The most distinctive residue of this site is a glutamate, the only acidic side chain among the strand residues the binder meets, with an arginine and a tyrosine close by. It belongs to a DUF4625 domain-containing protein from Bacteroidota. The binder is a minibinder of 68 residues, built mainly from two helices. Every structure and every verdict below comes from computation; nothing here has been measured at the bench.

Target sequence: MKNIVWLLVMVIGTLSSCSKMNDTQKPYLNDGDLYYAGAPYNVVVISKVNSVDIQFKKTADPNILKYVIYWNNRANSQDVTPSEDAIEKVTIPNLAKGNYSFELIAVDKSGNKSKVVYAAGIVN

Starting binder sequence: SEAIRILQEIRLYFTRQRSEARDKLERLEKRPDISPEIRREIRRQLEMNKMRAQMDQKAIDAMFAAVQ

In silico complex, binder last:
Amino acid sequence: MKNIVWLLVMVIGTLSSCSKMNDTQKPYLNDGDLYYAGAPYNVVVISKVNSVDIQFKKTADPNILKYVIYWNNRANSQDVTPSEDAIEKVTIPNLAKGNYSFELIAVDKSGNKSKVVYAAGIVN
Amino acid sequence: SEAIRILQEIRLYFTRQRSEARDKLERLEKRPDISPEIRREIRRQLEMNKMRAQMDQKAIDAMFAAVQ
Repeated sequence: MKNIVWLLVMVIGTLSSCSKMNDTQKPYLNDGDLYYAGAPYNVVVISKVNSVDIQFKKTADPNILKYVIYWNNRANSQDVTPSEDAIEKVTIPNLAKGNYSFELIAVDKSGNKSKVVYAAGIVN
Repeated sequence: SEAIRILQEIRLYFTRQRSEARDKLERLEKRPDISPEIRREIRRQLEMNKMRAQMDQKAIDAMFAAVQ
């Protein structure tokens, strides 16, 4: 019983050593252990009154099921079904005047997510 | 305007910081070898991340209002 308590204290002490845990988890969280879907790129946010148009290039990944565009720190989202065009253009409607940050991801048919692509925009 | 561009870069920086922290925590939550106690702590950190993101948004919105 005392030995278990001392082991727990030692484990807690090693957890507070952030550099040691970060080194151990870096390879686990790298691309080698995780499969990422192909990310969209060349993202452009076009300002409009009470909306934005967002354009982006699709990757060549044939397994993409959809794209998701998030705003307001992921409180809001809009799904985008890929078209046949290499460049997707979508409208995010009903936005109050202001500044926004958008997060874009691709989701493939197996449920894998791309890395997040960030873009800023202004709604008039 | 240069002030607007700078504020957009600041907003993207904070958005990225919160999003990357959330994604890391969600990957840790999915590990099969974590204890229920650690899983509960991860969920608490996710809720704190959400609150911090809301505070970032309010601060950034105030800065944009001040320059417009």

The glutamate is target Glu103, and its neighbors are target Arg74 and Tyr118. In the starting model, binder Ser19 hydrogen-bonds to all three, and binder Arg22 forms a salt bridge with Glu103. Further along helix 1, binder Arg11, Leu12 and Thr15 meet the strands around target Asn99, Ser101 and Tyr118. Helix 2 adds binder Gln57 near target Asn73 and Phe64 against target Asn99. The starting design is the first current lead.

Round 1 introduces F14Y/N49Q, one substitution in each helix. The pair is inferior by the score, and by a wide margin, so the lead stands. Neither position holds a steady target contact before or after. What disappears is elsewhere: Ser19 loses its hydrogen bonds to target Arg74 and Tyr118, and Arg22 its salt bridge with Glu103. Those losses fit the drop, but how the substitutions cause them is unclear.

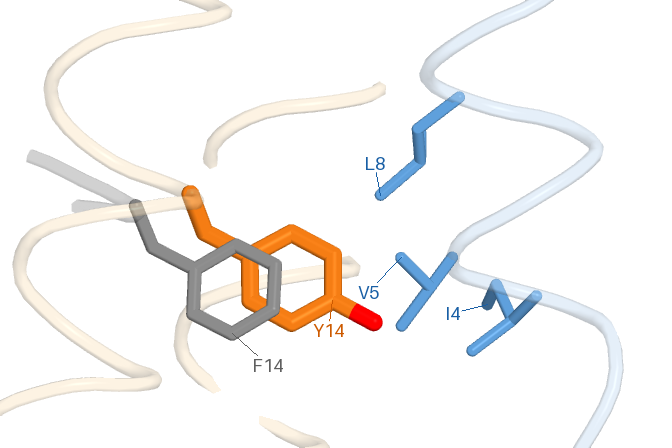
Close-up of F14Y, with the old side chain in gray, the new one in orange and target residues Ile4, Val5 and Leu8 in blue. The close-ups each come from a single predicted structure, whose polar contacts are dashed; the text follows the consensus of the predictions, so the two can differ.

Round 2 pairs D56R/D61Y, both on helix 2. Predicted binding is much weaker, and the lead is unchanged. Neither aspartate touches the target steadily in the lead, and the variant's placement is too uncertain to read new contacts from. The contacts therefore offer no explanation.

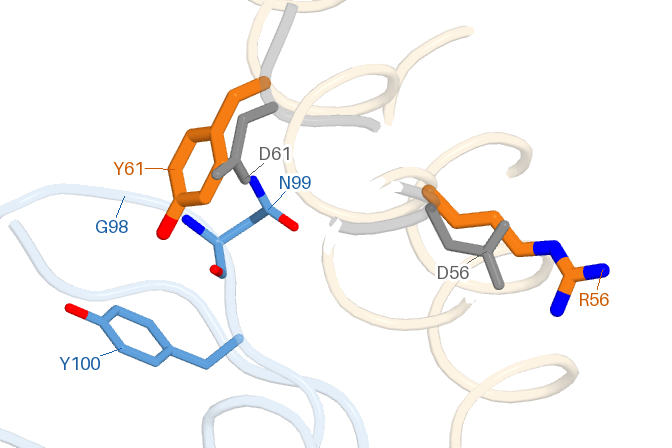
Close-up of D56R and D61Y, laid onto the earlier design's pose, near target residues Gly98, Asn99 and Tyr100.

Round 3 combines F14Y/D61Y. It comes out far behind in the prediction and is not carried forward. Again, both original residues lack steady target contacts and the variant has no reliable placement, so the cause stays open.

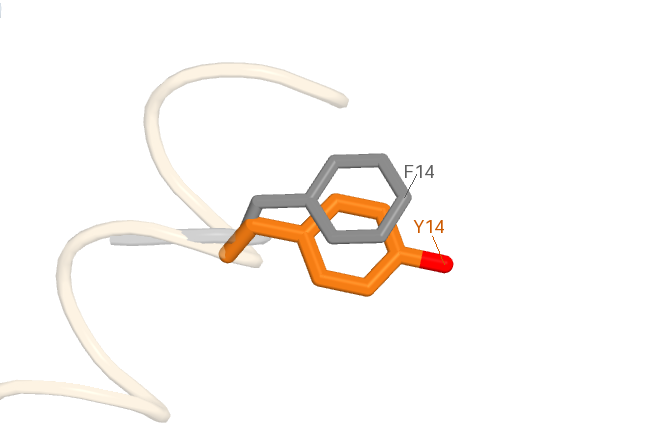
Close-up of F14Y, laid onto the earlier design's pose, with no target residue near enough to draw.

Round 4 joins F14Y/F64L. This is computed to be strongly unfavorable, and the lead stays put. Phe64 rests against target Asn99 in the lead; whether Leu64 can do the same is not visible here, because the model does not settle on a pose.

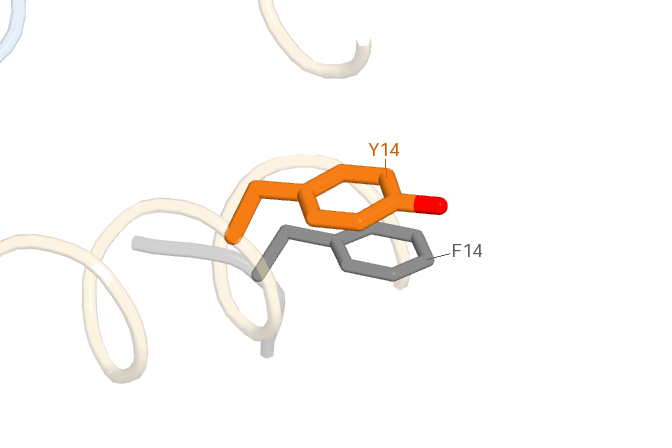
Close-up of F14Y, laid onto the earlier design's pose, with no target residue near enough to draw.

Round 5 makes D56R/Q68N, the second change lying in the tail after helix 2. By the score it is far inferior, and the lead holds. Neither original side chain has a steady contact to lose, and the variant's own contacts cannot be trusted, so there is no structural reason to offer.

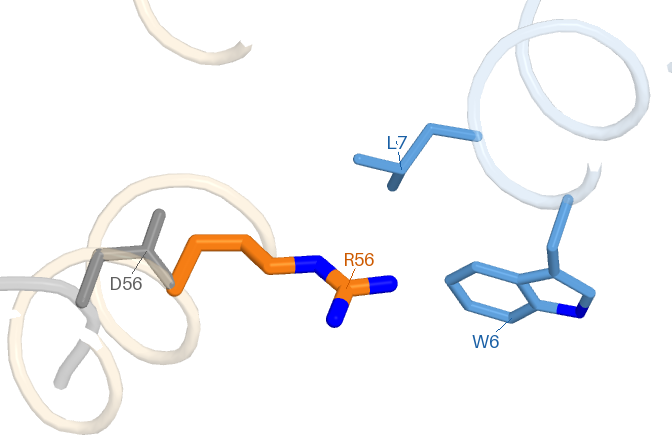
Close-up of D56R, with target residues Trp6 and Leu7.

Round 6 tests E20D/F64I. Predicted binding falls a long way, leaving the lead in place. Asp20 gives up the slight touch Glu20 had on target Tyr118, while Ile64 still sits against Asn99. Nearby, Arg11 trades a hydrogen bond to the backbone of Asn99 for one to Ser101, and Gln8 leaves Ala120 but gains a hydrogen bond to Asn99. With gains and losses so mixed, the size of the drop is not explained.

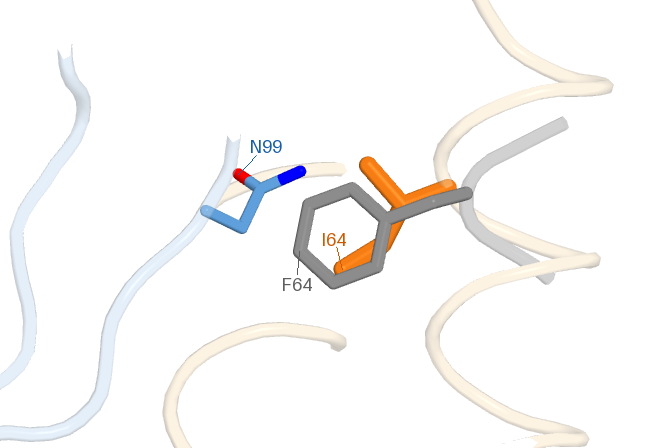
Close-up of F64I, with the old binder laid onto the new pose, beside target residue Asn99.

Round 7 brings D23E/Q57I. The result is far behind the lead, which remains unchanged. Glu23 actually gains a salt bridge with target Arg74, but Ile57 loses the hydrogen bond Gln57 made to Asn73. A likely contributor is that isoleucine's side chain is nonpolar and cannot replace that bond. Arg11 also lets go of Asn99 and Tyr100, so the loss is not confined to one spot.

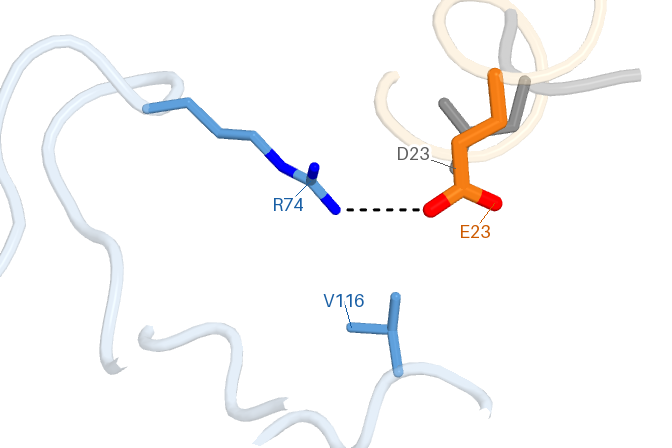
Close-up of D23E, with the old binder laid onto the new pose, near target residues Arg74 and Val116.

Round 8 places N49Q/F64L together. The pair is superior by the score and becomes the current lead, so both substitutions are carried forward. Gln49 has no steady target contact, and Leu64 keeps the packing on Asn99 that Phe64 had. Around them, Gln8 gains a hydrogen bond to Asn99, Arg11 gains one to Ser101, and Leu12 now reaches Ser101. The two changes cannot be credited separately. Still, each failed beside F14Y earlier, which casts suspicion on the tyrosine.

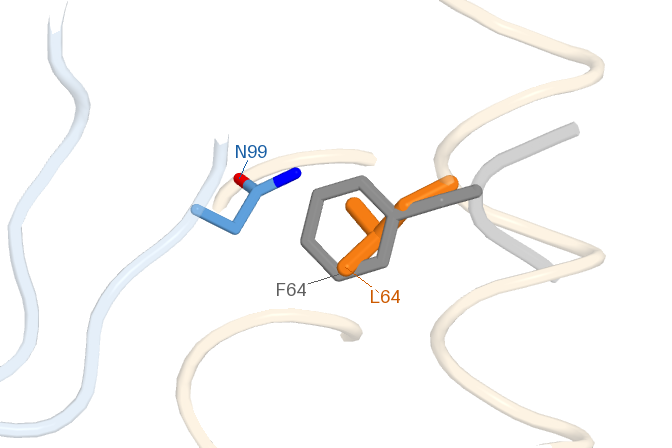
Close-up of F64L, with the old binder laid onto the new pose, beside target residue Asn99.

Round 9 applies Q8H/R27S to this new lead. Predicted binding is far weaker, and the lead is kept. Gln8 was hydrogen-bonded to target Asn99, while Arg27 held a salt bridge with Asp31 and lay against Leu34. Serine is short and uncharged, so it cannot maintain that salt bridge, which probably contributes; the variant's pose is too uncertain to show more.

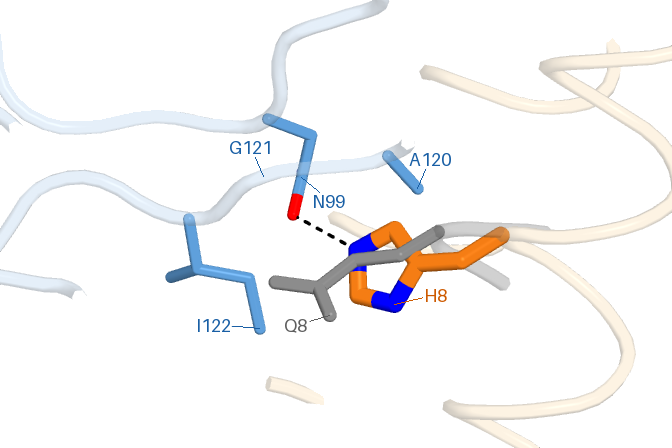
Close-up of Q8H, with target residues Asn99, Ala120, Gly121 and Ile122.

Round 10 combines D56Q/Q68H. It is computed to be very unfavorable, and the lead survives. Gln56 packs against target Thr14, which Asp56 only grazed, and Gln57 regains a hydrogen bond to Asn73. Against that, His68 loses the hydrogen bond Gln68 made to Asn99. That loss may matter, though it hardly accounts for so large a fall.

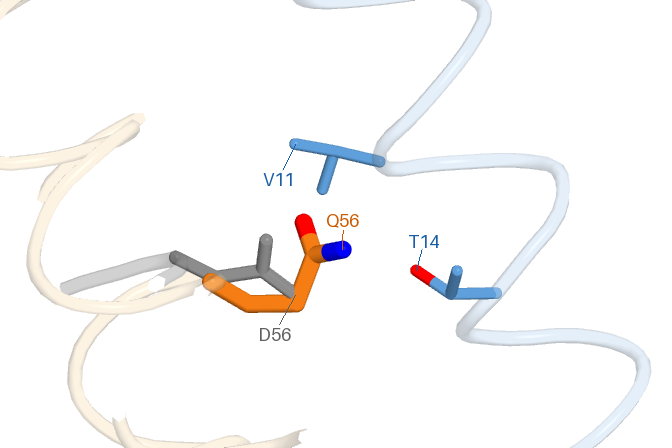
Close-up of D56Q, with target residues Val11 and Thr14.

Round 11 makes R18F/S19E, two neighbors on helix 1. The variant comes out far behind, so nothing is carried forward. Arg18 hydrogen-bonds to target Asn73, and Ser19 to Arg74 and Glu103 while touching Tyr118. Phenylalanine's side chain cannot hydrogen-bond as arginine's does, a plausible part of the cost. The variant itself has no dependable pose.

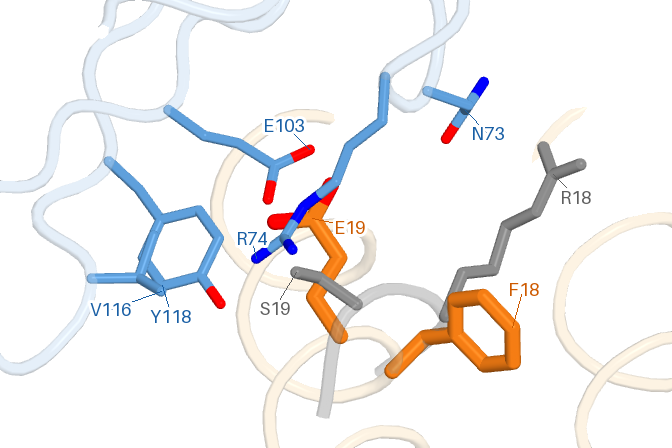
Close-up of R18F and S19E, laid onto the earlier design's pose, near target residues Asn73, Arg74, Glu103, Val116 and Tyr118.

Round 12 tries S19R/M63Q. By the score it is inferior by a large margin, and the lead stays. Ser19 again sits at the Arg74, Glu103 and Tyr118 cluster, while Met63 covers target Leu7. Replacing the small serine with a long, positively charged side chain beside Arg74 probably invites crowding and repulsion.

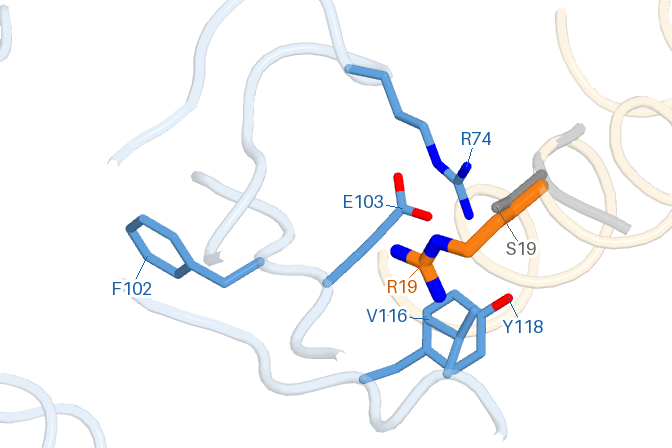
Close-up of S19R, laid onto the earlier design's pose, near target residues Arg74, Phe102, Glu103, Val116 and Tyr118.

Round 13 pairs S19V/L64F, the latter restoring the starting residue. Predicted binding drops sharply; the lead keeps Ser19 and Leu64. Valine lacks the hydroxyl through which serine can hydrogen-bond, so the links to target Arg74 and Glu103 are presumably lost. What returning to Phe64 costs, if anything, cannot be separated.

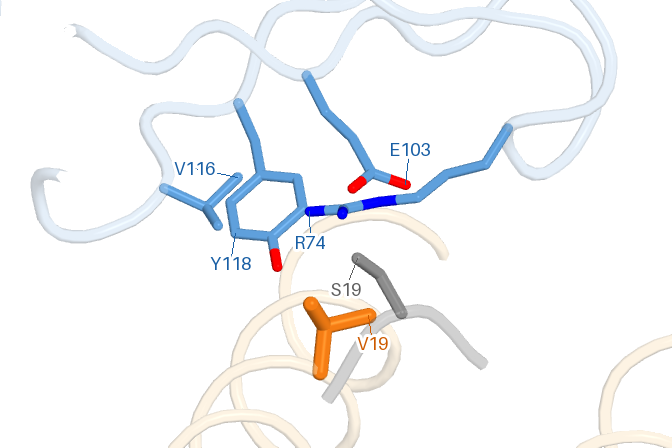
Close-up of S19V, with target residues Arg74, Glu103, Val116 and Tyr118.

Round 14 introduces Q17G/Q45L. The outcome is far worse than the lead, which does not change. Gln17 has no steady target contact, but Gln45 packs on target Met21 and hydrogen-bonds to Gln25. Leucine could still pack there, yet its side chain cannot hydrogen-bond, a likely handicap.

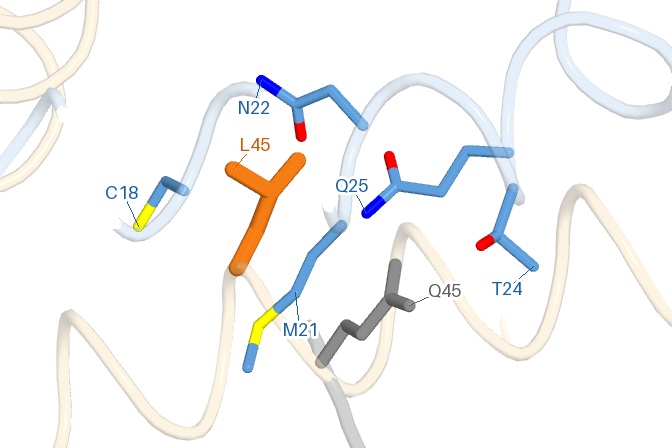
Close-up of Q45L, laid onto the earlier design's pose, near target residues Cys18, Met21, Asn22, Thr24 and Gln25.

Round 15 makes R11E/S19K. This is computed to be heavily unfavorable, and the lead remains. Arg11 packs on target Asn99 and hydrogen-bonds to Ser101; Ser19 keeps its usual partners. Glutamate is shorter than arginine and opposite in charge, so it is a poor stand-in, although S19K may do equal harm.

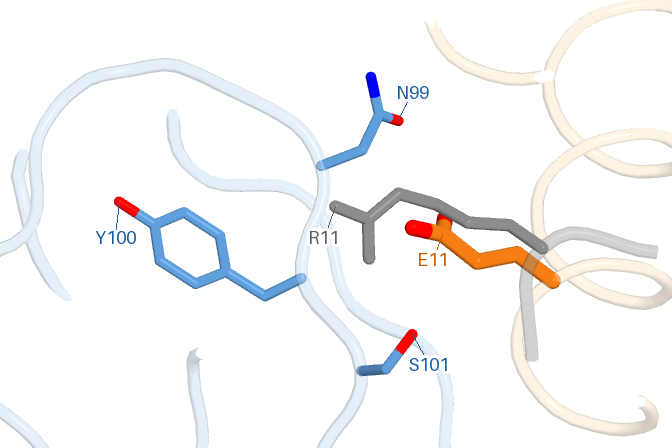
Close-up of R11E, laid onto the earlier design's pose, near target residues Asn99, Tyr100 and Ser101.

Round 16 tests L46P/L64N. It lands far behind in the prediction and is set aside. Leu46 packs on target Gln25 and Leu64 on Asn99. Proline disrupts helical hydrogen bonding, so placing one within helix 2 probably disturbs the binder's own fold.

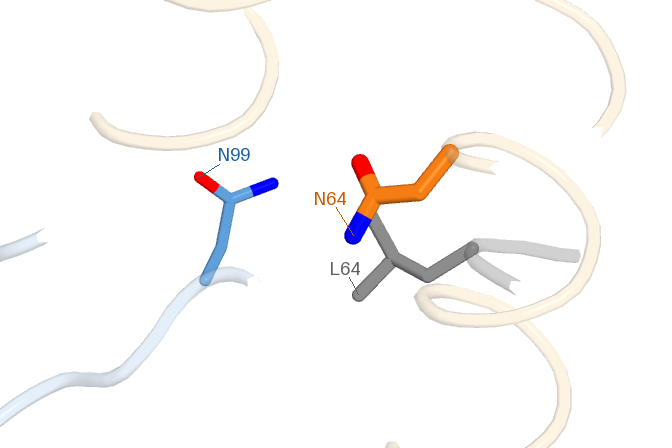
Close-up of L64N, with target residue Asn99.

Round 17 combines K24R/D56R. The pair is superior by the score and takes over as the current lead, with both changes carried forward. Lys24 touched only target Leu29, whereas Arg24 reaches Met21 as well; arginine's larger end group may help it cover both. Arg56 gives up only Asp56's faint touch on Thr14. Binder Leu7 also gains packing on target Leu8, and Arg27 on Leu29. The shares of the two substitutions remain unknown.

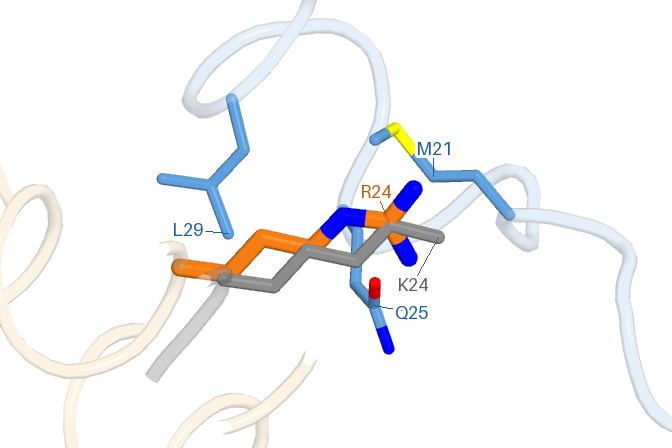
Close-up of K24R, with target residues Met21, Gln25 and Leu29.

Round 18 brings S19N/I38N. Predicted binding is much weaker, and the lead is retained. Ser19 hydrogen-bonds to target Glu103 and packs on Tyr118; Ile38 packs on Tyr28. Asparagine at 38 is polar where a greasy side chain had met an aromatic ring, probably a poorer match.

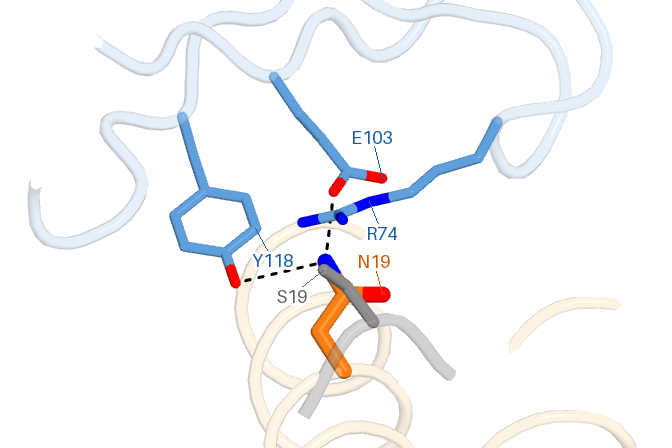
Close-up of S19N, with target residues Arg74, Glu103 and Tyr118.

Round 19 joins Q57I/D61Y. It is inferior by a wide margin, so the lead is unchanged. Gln57 now only brushes target Asn73, and Asp61 has no steady contact, so the lead's contacts do not explain the fall.

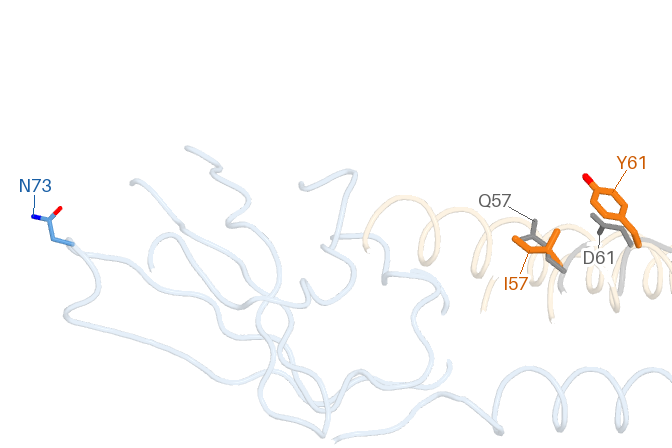
Close-up of Q57I and D61Y, with target residue Asn73.

The overall best is therefore the design from round 17, which differs from the start by K24R, N49Q, D56R and F64L and comes out ahead of it in the prediction.

Final binder sequence: SEAIRILQEIRLYFTRQRSEARDRLERLEKRPDISPEIRREIRRQLEMQKMRAQMRQKAIDAMLAAVQ

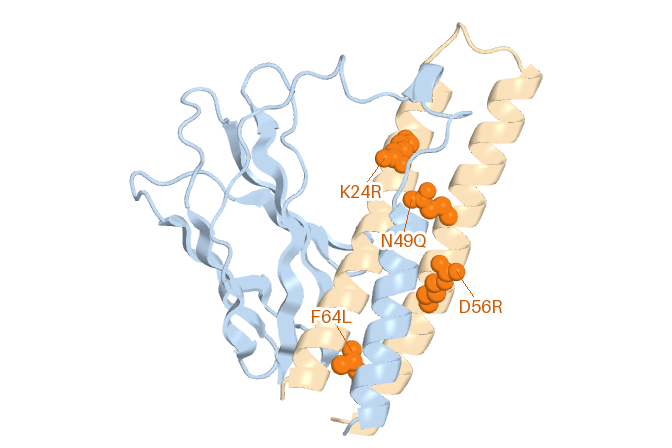
The whole final complex, with the target in pale blue, the binder in pale orange and the side chains that differ from the start as orange spheres.

What does this target want from a binder? The predictions favor a helix 1 that is polar where it meets target Asn99, Ser101, Glu103 and Arg74. Ser19 is the clearest case: glutamate, arginine, valine, lysine and asparagine all accompany large losses there. All are bulkier than serine, so a small side chain with a hydroxyl appears to suit the spot, though every one was tested with a partner. Arg11 and Thr15 serve Ser101, Arg18 serves Asn73, and Asp23 pairs with Arg74. Leu12 supplies the greasy contact with Tyr118, Ala119 and Ala120.

At the other end, long basic side chains look useful: Arg24 over Met21 and Leu29, and Arg27 beside Asp31. Ile34, Ile38 and Ile42 give Tyr28 a nonpolar surface, Gln45 offers hydrogen bonds to Asn22 and Gln25, and Met63 covers Leu7. At position 64, leucine belongs to the best design, while isoleucine, asparagine and a return to phenylalanine all came in losing pairs.

The predictions advise against disturbing Ser19, putting proline inside helix 2, or swapping contacting polar residues for nonpolar ones. F14Y, D61Y and Q57I also look risky, since each fails in every pairing tried, but none was tested alone. D56R is a reminder to judge pairs cautiously: it loses beside D61Y and Q68N, yet sits in the best design beside K24R.